# Designing a minibinder against the DNA-binding protein HU

A phenylalanine on a β-strand, with two others nearby, marks the site on the target, the bacterial DNA-binding protein HU from Pseudomonadota. A helical minibinder of 92 residues is modelled against this aromatic patch and its charged rim. None of these binders has been made or tested, so every structure and outcome is a prediction.

Target sequence: MNKSELIDQIAKEAGLSKAAAGRSLDAATTAIAKALKKGDPVTLIGFGTFYVGKRAARSGRNPRTGATIKIKAANSPKFRAGKALKDAVN

Starting binder: SSIRAAISALIRIGADDENDVVFILIAASLAILKALAQGTIEALEREEAEFEAAVRRTFPDPEKAEELIQIAIDNFEDAIREFREELRRRSQ

Modelled complex:
């Protein structure tokens, strides 16, 4: 499924035009990203919560160069699935 | 139909979207849930490796792919901690 196919499903299920469904999806994801930049959580009841949590310091590796990347402890975007989503995938 | 197909679809949507972080976070959470259903730390490590490989295959810019992988790794760390706590409770 690509973005266009997802928009088609949203339009079908919500009774919207494809254009309106597309604008709605873009607005929703943009609003979530902007909230996370401010440190504000976004809870979608029945789906999950987007929030900012602490990232522990660690080492990673750049797959293109093989170089070790040191990742400092910082704030990081996170998502926690709600009960309904957990149940849907089991 | 499968959780693997859903994970792949979300990663591909992220590649086509300005808000790829949101879709990557959802995809990573589903990968973690799939691993937890298998019930082992080895499954979490395998699903993390498969997720990272899928992101690298999907995003042609390797710097973008690595950035998204780093963002997703925090979700795996939380899941591993919660999973270990659950195993400890079951063994008591």

Each variant is built from the working design, the best so far, and compared with it. All mutations are in the binder.

## The central helix and its flanks

Binder Leu25, in helix 2, rests against target Phe50, Pro77 and Lys78. What follows from changing leucine 25 to isoleucine?

Result: The variant comes out behind in the prediction and cannot be placed reliably on HU. Isoleucine is as large as leucine but branches nearer the backbone, so shape probably matters here.

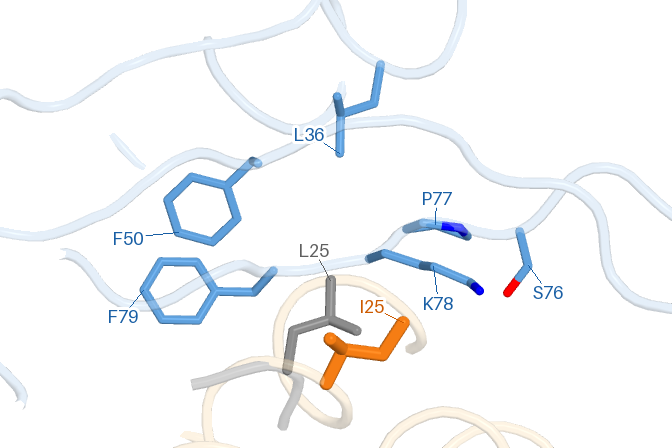
Leucine 25 to isoleucine near target Phe50, Pro77 and Lys78, with the old side chain gray, the new one orange and target residues blue. These views use one predicted model apiece and draw its polar contacts as dashes; the text follows the consensus of the predictions, so the two can differ.

Binder Glu66 only grazes target Pro63. How does glutamate 66 to methionine fare together with leucine 25 to phenylalanine, at the Phe50 contact?

Result: The pair brings a predicted loss, and the pose becomes uncertain. A rigid ring may not fit leucine's space, though neither mutation can be blamed separately.

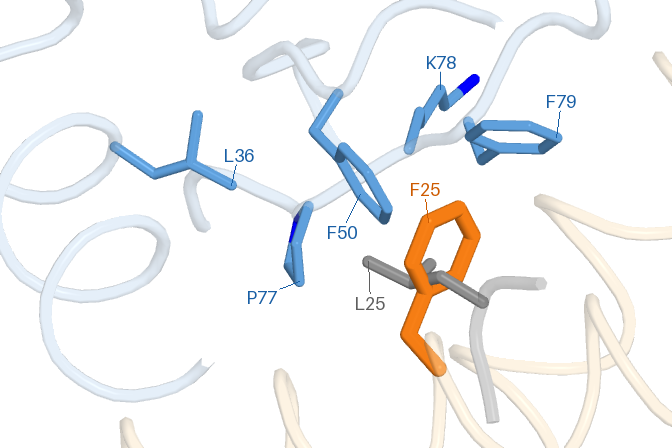
Leucine 25 to phenylalanine near target Phe50, Pro77 and Phe79.

Binder Phe23 lies against Thr29 on a target helix. What does phenylalanine 23 to leucine do?

Result: The modelled interface deteriorates, with no dependable placement. Leucine is still hydrophobic, but may cover the threonine less well than a broad ring.

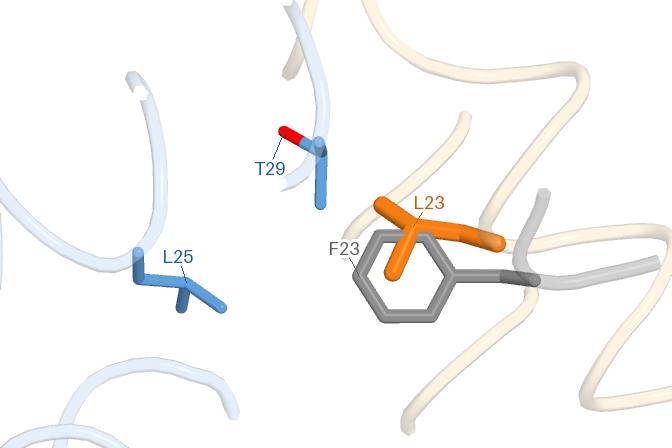
Phenylalanine 23 to leucine beside target Leu25 and Thr29.

In helix 4, binder Glu82 forms a salt bridge with target Arg80. What comes of glutamate 82 to proline?

Result: This variant falls behind in the prediction and has no clear pose. Proline removes the charge and lacks the backbone NH that a helix uses for hydrogen bonding; either could be responsible.

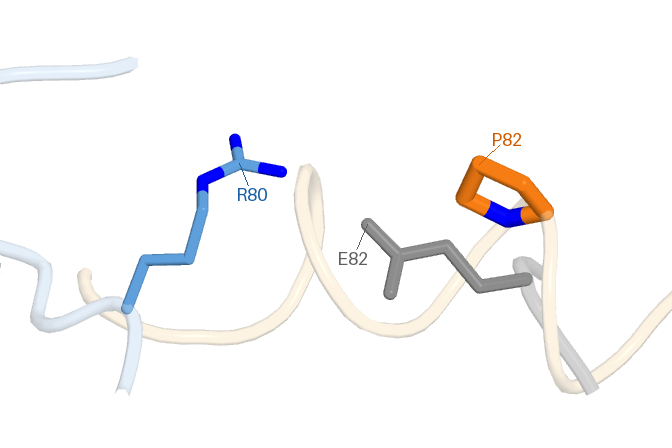
Glutamate 82 to proline near target Arg80, overlaid on the earlier pose.

Binder Leu30 meets target Leu85. How does leucine 30 to isoleucine compare?

Result: A loss is predicted, and the binder's position is left in doubt. The earlier branch may spoil the fit to Leu85, and it generally suits a helix less well.

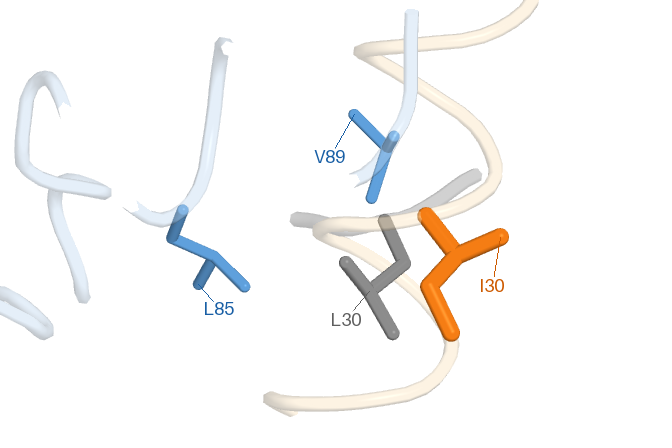
Leucine 30 to isoleucine near target Leu85 and Val89, overlaid on the earlier pose.

Binder Ser29 sits against target Phe79. What happens with serine 29 to alanine?

Result: Alanine comes out behind, with no trustworthy model of the complex. Although it favors helices, it drops the hydroxyl, which suggests that reach or polarity is useful here.

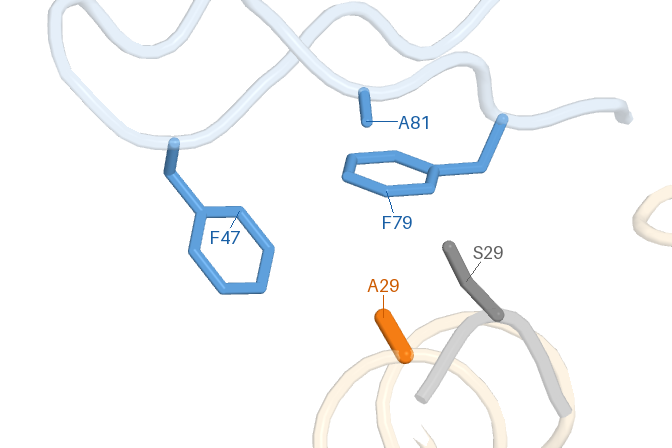
Serine 29 to alanine near target Phe47, Phe79 and Ala81.

Binder Ile13 touches target Asn2, Lys3 and Leu6, while binder Asp74 lies against target Arg55 and hydrogen-bonds to Ser76. What is the effect of isoleucine 13 to alanine with aspartate 74 to histidine?

Result: The modelled interface deteriorates and the pose is unreliable. One mutation trims a hydrophobic contact and the other removes a negative charge beside an arginine, so either could explain it.

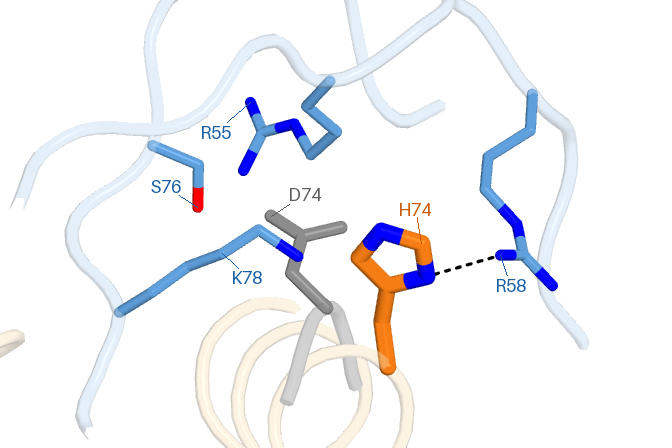
Aspartate 74 to histidine near target Arg55, Arg58, Ser76 and Lys78.

Binder Val22 nestles against target Ile32 and Phe50. Where does valine 22 to alanine lead?

Result: It leads to a predicted loss, without a settled pose. Removing two methyl groups probably leaves a gap between hydrophobic surfaces.

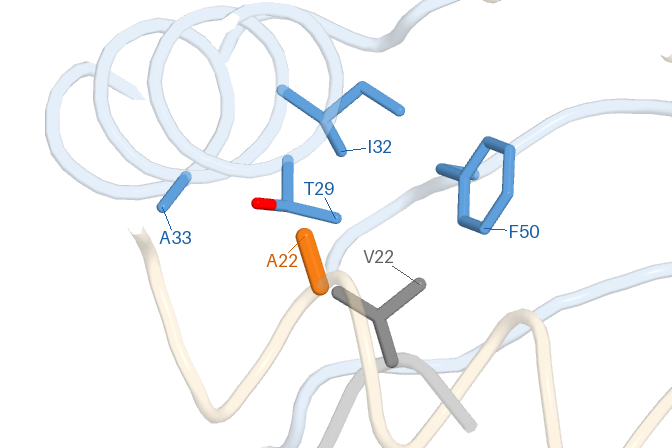
Valine 22 to alanine near target Thr29, Ile32 and Phe50.

Back at the contact with target Phe79, what about serine 29 to glycine?

Result: Glycine also trails the working design in the prediction, and its placement is uncertain. It offers Phe79 no side chain and may loosen the helix.

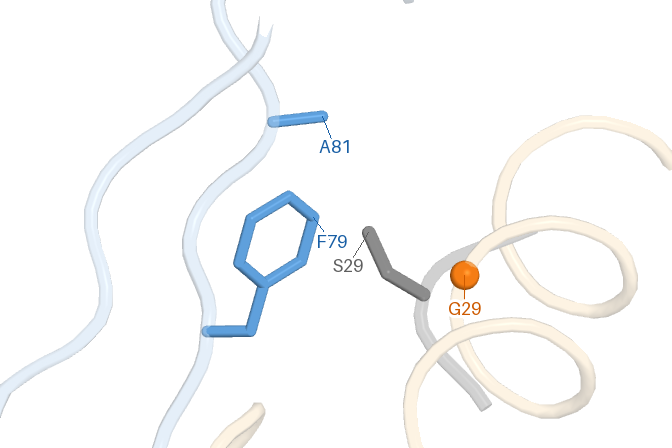
Serine 29 to glycine near target Phe79 and Ala81, overlaid on the earlier pose.

## The arginine-rich edge

Binder Ala5 makes no lasting contact with HU, and binder Glu77 forms a salt bridge with target Arg58. How do alanine 5 to glutamate and glutamate 77 to threonine fare together?

Result: The modelled interface improves, and the working design takes both mutations. Glu5 has no steady partner on the target, and Thr77 only brushes Arg58. That salt bridge appears dispensable, but the contacts do not explain the gain or show which mutation supplies it.

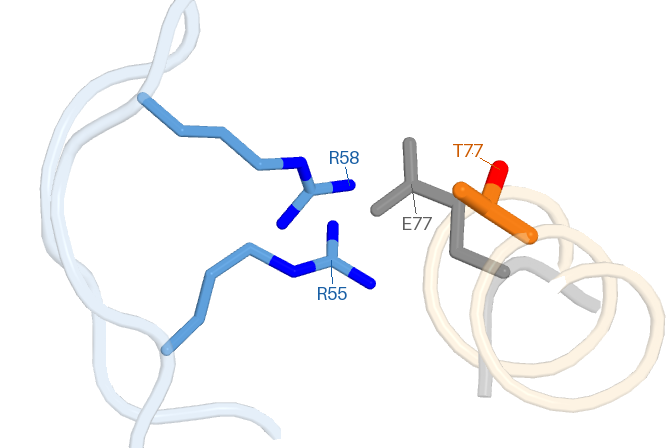
Glutamate 77 to threonine near target Arg55 and Arg58, with the old binder overlaid on the new pose.

## Along helix 2 and across the strands

On this new background, what does valine 22 to isoleucine do where the valine meets target Ile32 and Phe50?

Result: The predicted loss is large, and no convincing pose emerges. Since alanine also lost, this space seems closely matched to valine, with little room for another carbon.

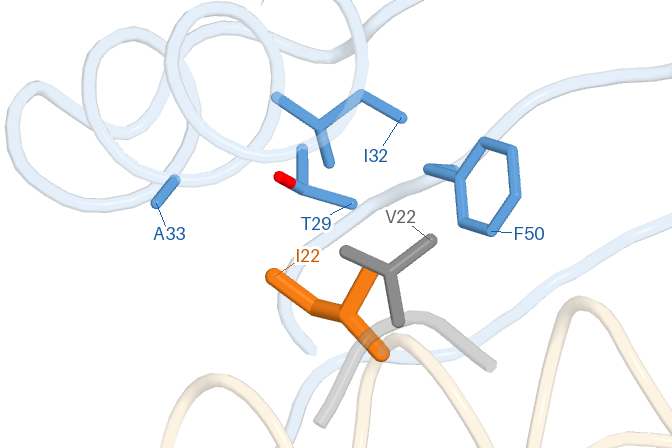
Valine 22 to isoleucine near target Thr29, Ile32 and Phe50.

Binder Leu33 leans on target Lys86, and binder Asp74 now has a salt bridge to target Arg55 as well as its hydrogen bond to Ser76. What follows from leucine 33 to tyrosine with aspartate 74 to tyrosine?

Result: The variant comes out far behind in the prediction and cannot be positioned with confidence. Either ring could crowd the interface, and tyrosine cannot supply aspartate's charge; their shares are unknown.

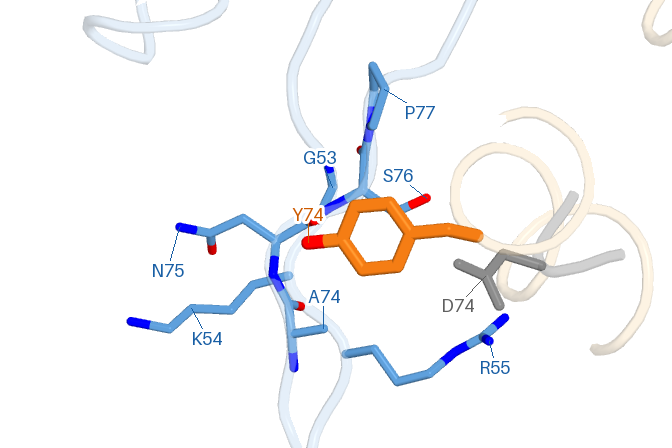
Aspartate 74 to tyrosine near target Arg55, Ser76 and Pro77, overlaid on the earlier pose.

At that same contact with target Lys86, how does leucine 33 to valine do alone?

Result: The modelled interface deteriorates sharply, leaving the pose unresolved. Valine may be too short to reach the hydrocarbon stem of the lysine, and it is a poorer helix former.

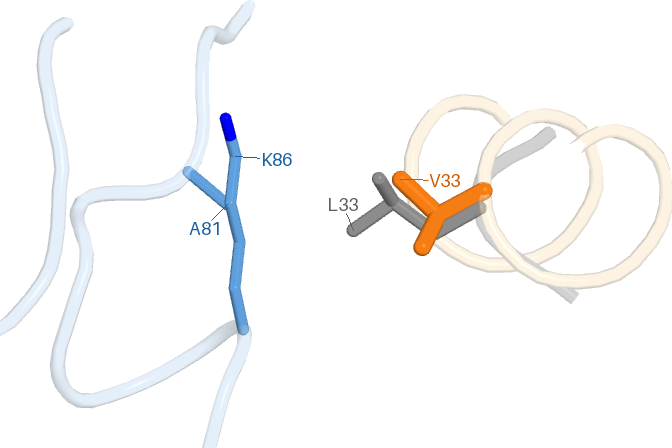
Leucine 33 to valine near target Ala81 and Lys86, overlaid on the earlier pose.

Binder Leu25 still lies against target Phe50, Pro77 and Lys78. What is the outcome of leucine 25 to arginine?

Result: A heavy loss is predicted, again with no reliable placement. Arginine would push a long, positive side chain into a hydrophobic spot next to a lysine, which is probably costly.

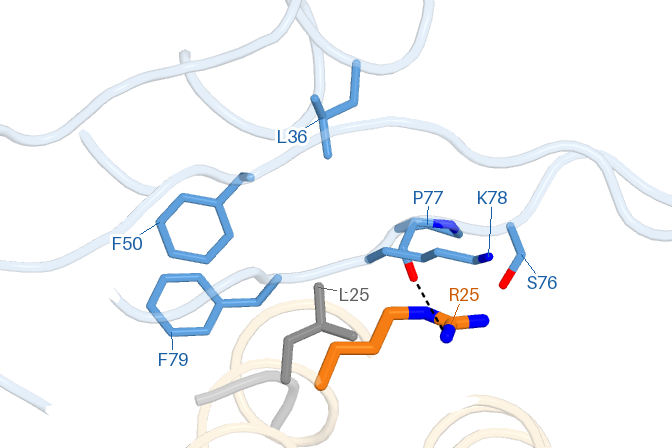
Leucine 25 to arginine near target Phe50, Pro77 and Lys78.

## The loop around target Pro63

Binder Glu45, in helix 3, makes only glancing contact with target Pro63. What does glutamate 45 to glutamine change?

Result: The variant comes out far ahead in the prediction and becomes the working design. Gln45 has no steady target contact. Elsewhere, interactions seen in the starting design return: binder Asn75 hydrogen-bonds to the backbone of target Phe79, and binder Glu82 pairs with target Arg80. The effect looks indirect, perhaps because removing a charge helps the acidic binder settle, but the local contacts do not account for it.

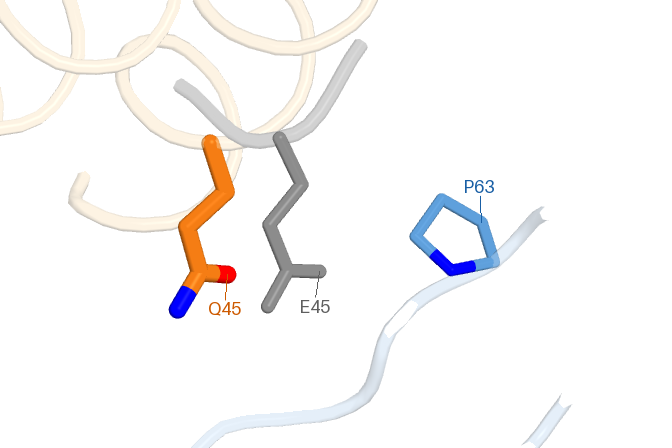
Glutamate 45 to glutamine near target Pro63.

Binder Glu66 has no persistent contact with HU in this design. How does glutamate 66 to tyrosine fare?

Result: The prediction is essentially unchanged, and glutamate stays. The tyrosine does reach target Arg61 and Pro63, but touching this probably flexible loop seems to add little.

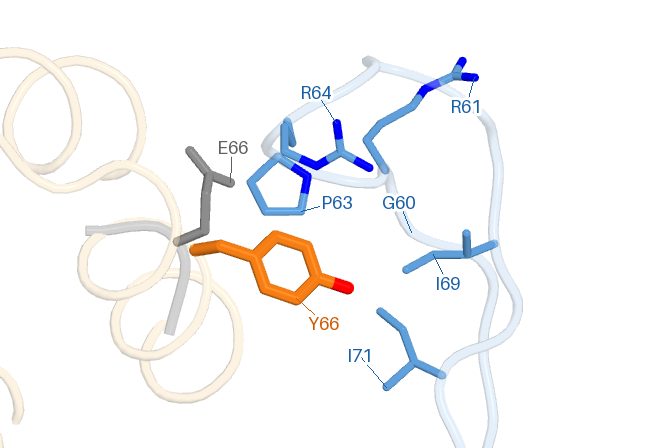
Glutamate 66 to tyrosine near target Arg61, Pro63 and Arg64.

## Around target Phe79

Binder Leu25 now touches target Phe79 as well as Phe50, Pro77 and Lys78. What comes of leucine 25 to serine?

Result: Serine brings a large predicted loss. It keeps only the Lys78 contact, and binder Ala9, Leu30 and Leu33 lose their hold on target Met1, Leu85 and Val89, respectively. New hydrogen bonds from binder Arg12 and Ser29 to the backbones of target Met1 and Phe79 do not compensate, nor does binder Ile26 reaching Phe79. Together with the other mutations at 25, this suggests a need for both leucine's hydrophobic bulk and its shape.

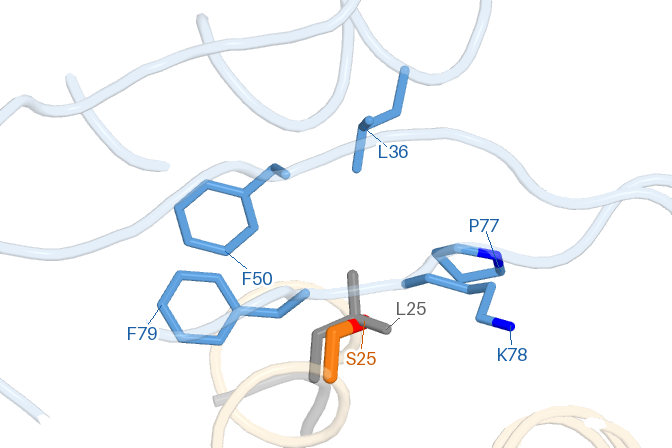
Leucine 25 to serine near target Phe50, Pro77, Lys78 and Phe79.

Binder Ser29 still rests on target Phe79. What happens with serine 29 to glutamine?

Result: The modelled interface improves, and the mutation is kept. Gln29 extends across target Phe79, Arg80 and Ala81, and binder Ile26 also meets Phe79, although binder Asn75 gives up its hydrogen bond to that residue's backbone. A longer polar side chain probably covers surface that serine leaves open, consistent with the losses for alanine and glycine.

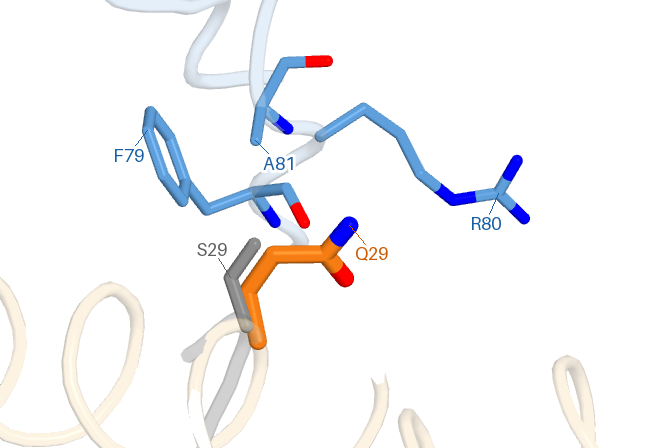
Serine 29 to glutamine near target Phe79, Arg80 and Ala81.

## What HU wants from a binder

The best design overall carries alanine 5 to glutamate, serine 29 to glutamine, glutamate 45 to glutamine and glutamate 77 to threonine. It comes out far ahead of the start in the prediction, with a confidently modelled interface.

Final binder: SSIREAISALIRIGADDENDVVFILIAAQLAILKALAQGTIEALQREEAEFEAAVRRTFPDPEKAEELIQIAIDNFTDAIREFREELRRRSQ

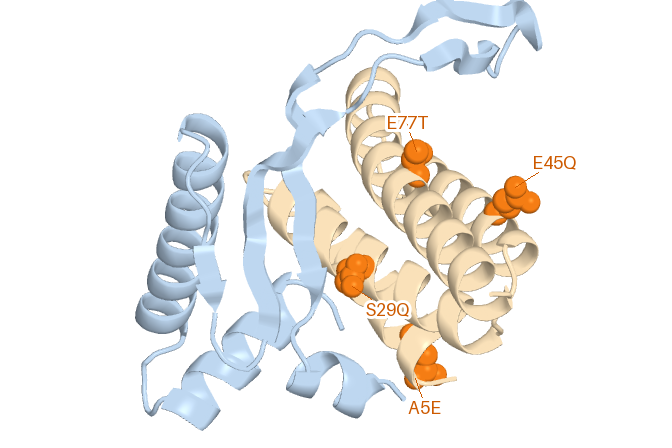
The final complex, with the target pale blue, the binder pale orange and side chains that differ from the start shown as orange spheres.

The predictions favor a closely fitted hydrophobic face on binder helix 2. Val22 and Leu25 suit the surface around target Phe50, while Phe23 covers target Thr29, Leu30 meets Leu85, and Leu33 meets Lys86 and Val89. Binder Ile26 contacts the target's phenylalanines but was never varied. At binder position 29, glutamine's length and polar tip are preferred over smaller residues.

Around this core, the models pair binder Asp17, Asp74, Asp78 and Glu82 with target Lys3, Arg55, Lys78 and Arg80, respectively, though no variant isolates the value of those charges. Acid is not favored everywhere: neutral glutamine does much better at binder position 45, and Thr77 is favored in combination with Glu5.

The predictions argue against resizing Val22, shrinking Phe23 or position 29, putting a charged or small polar residue at 25, and placing proline at 82. They also disfavor trading the interface leucines for isoleucine or valine, however conservative those mutations look.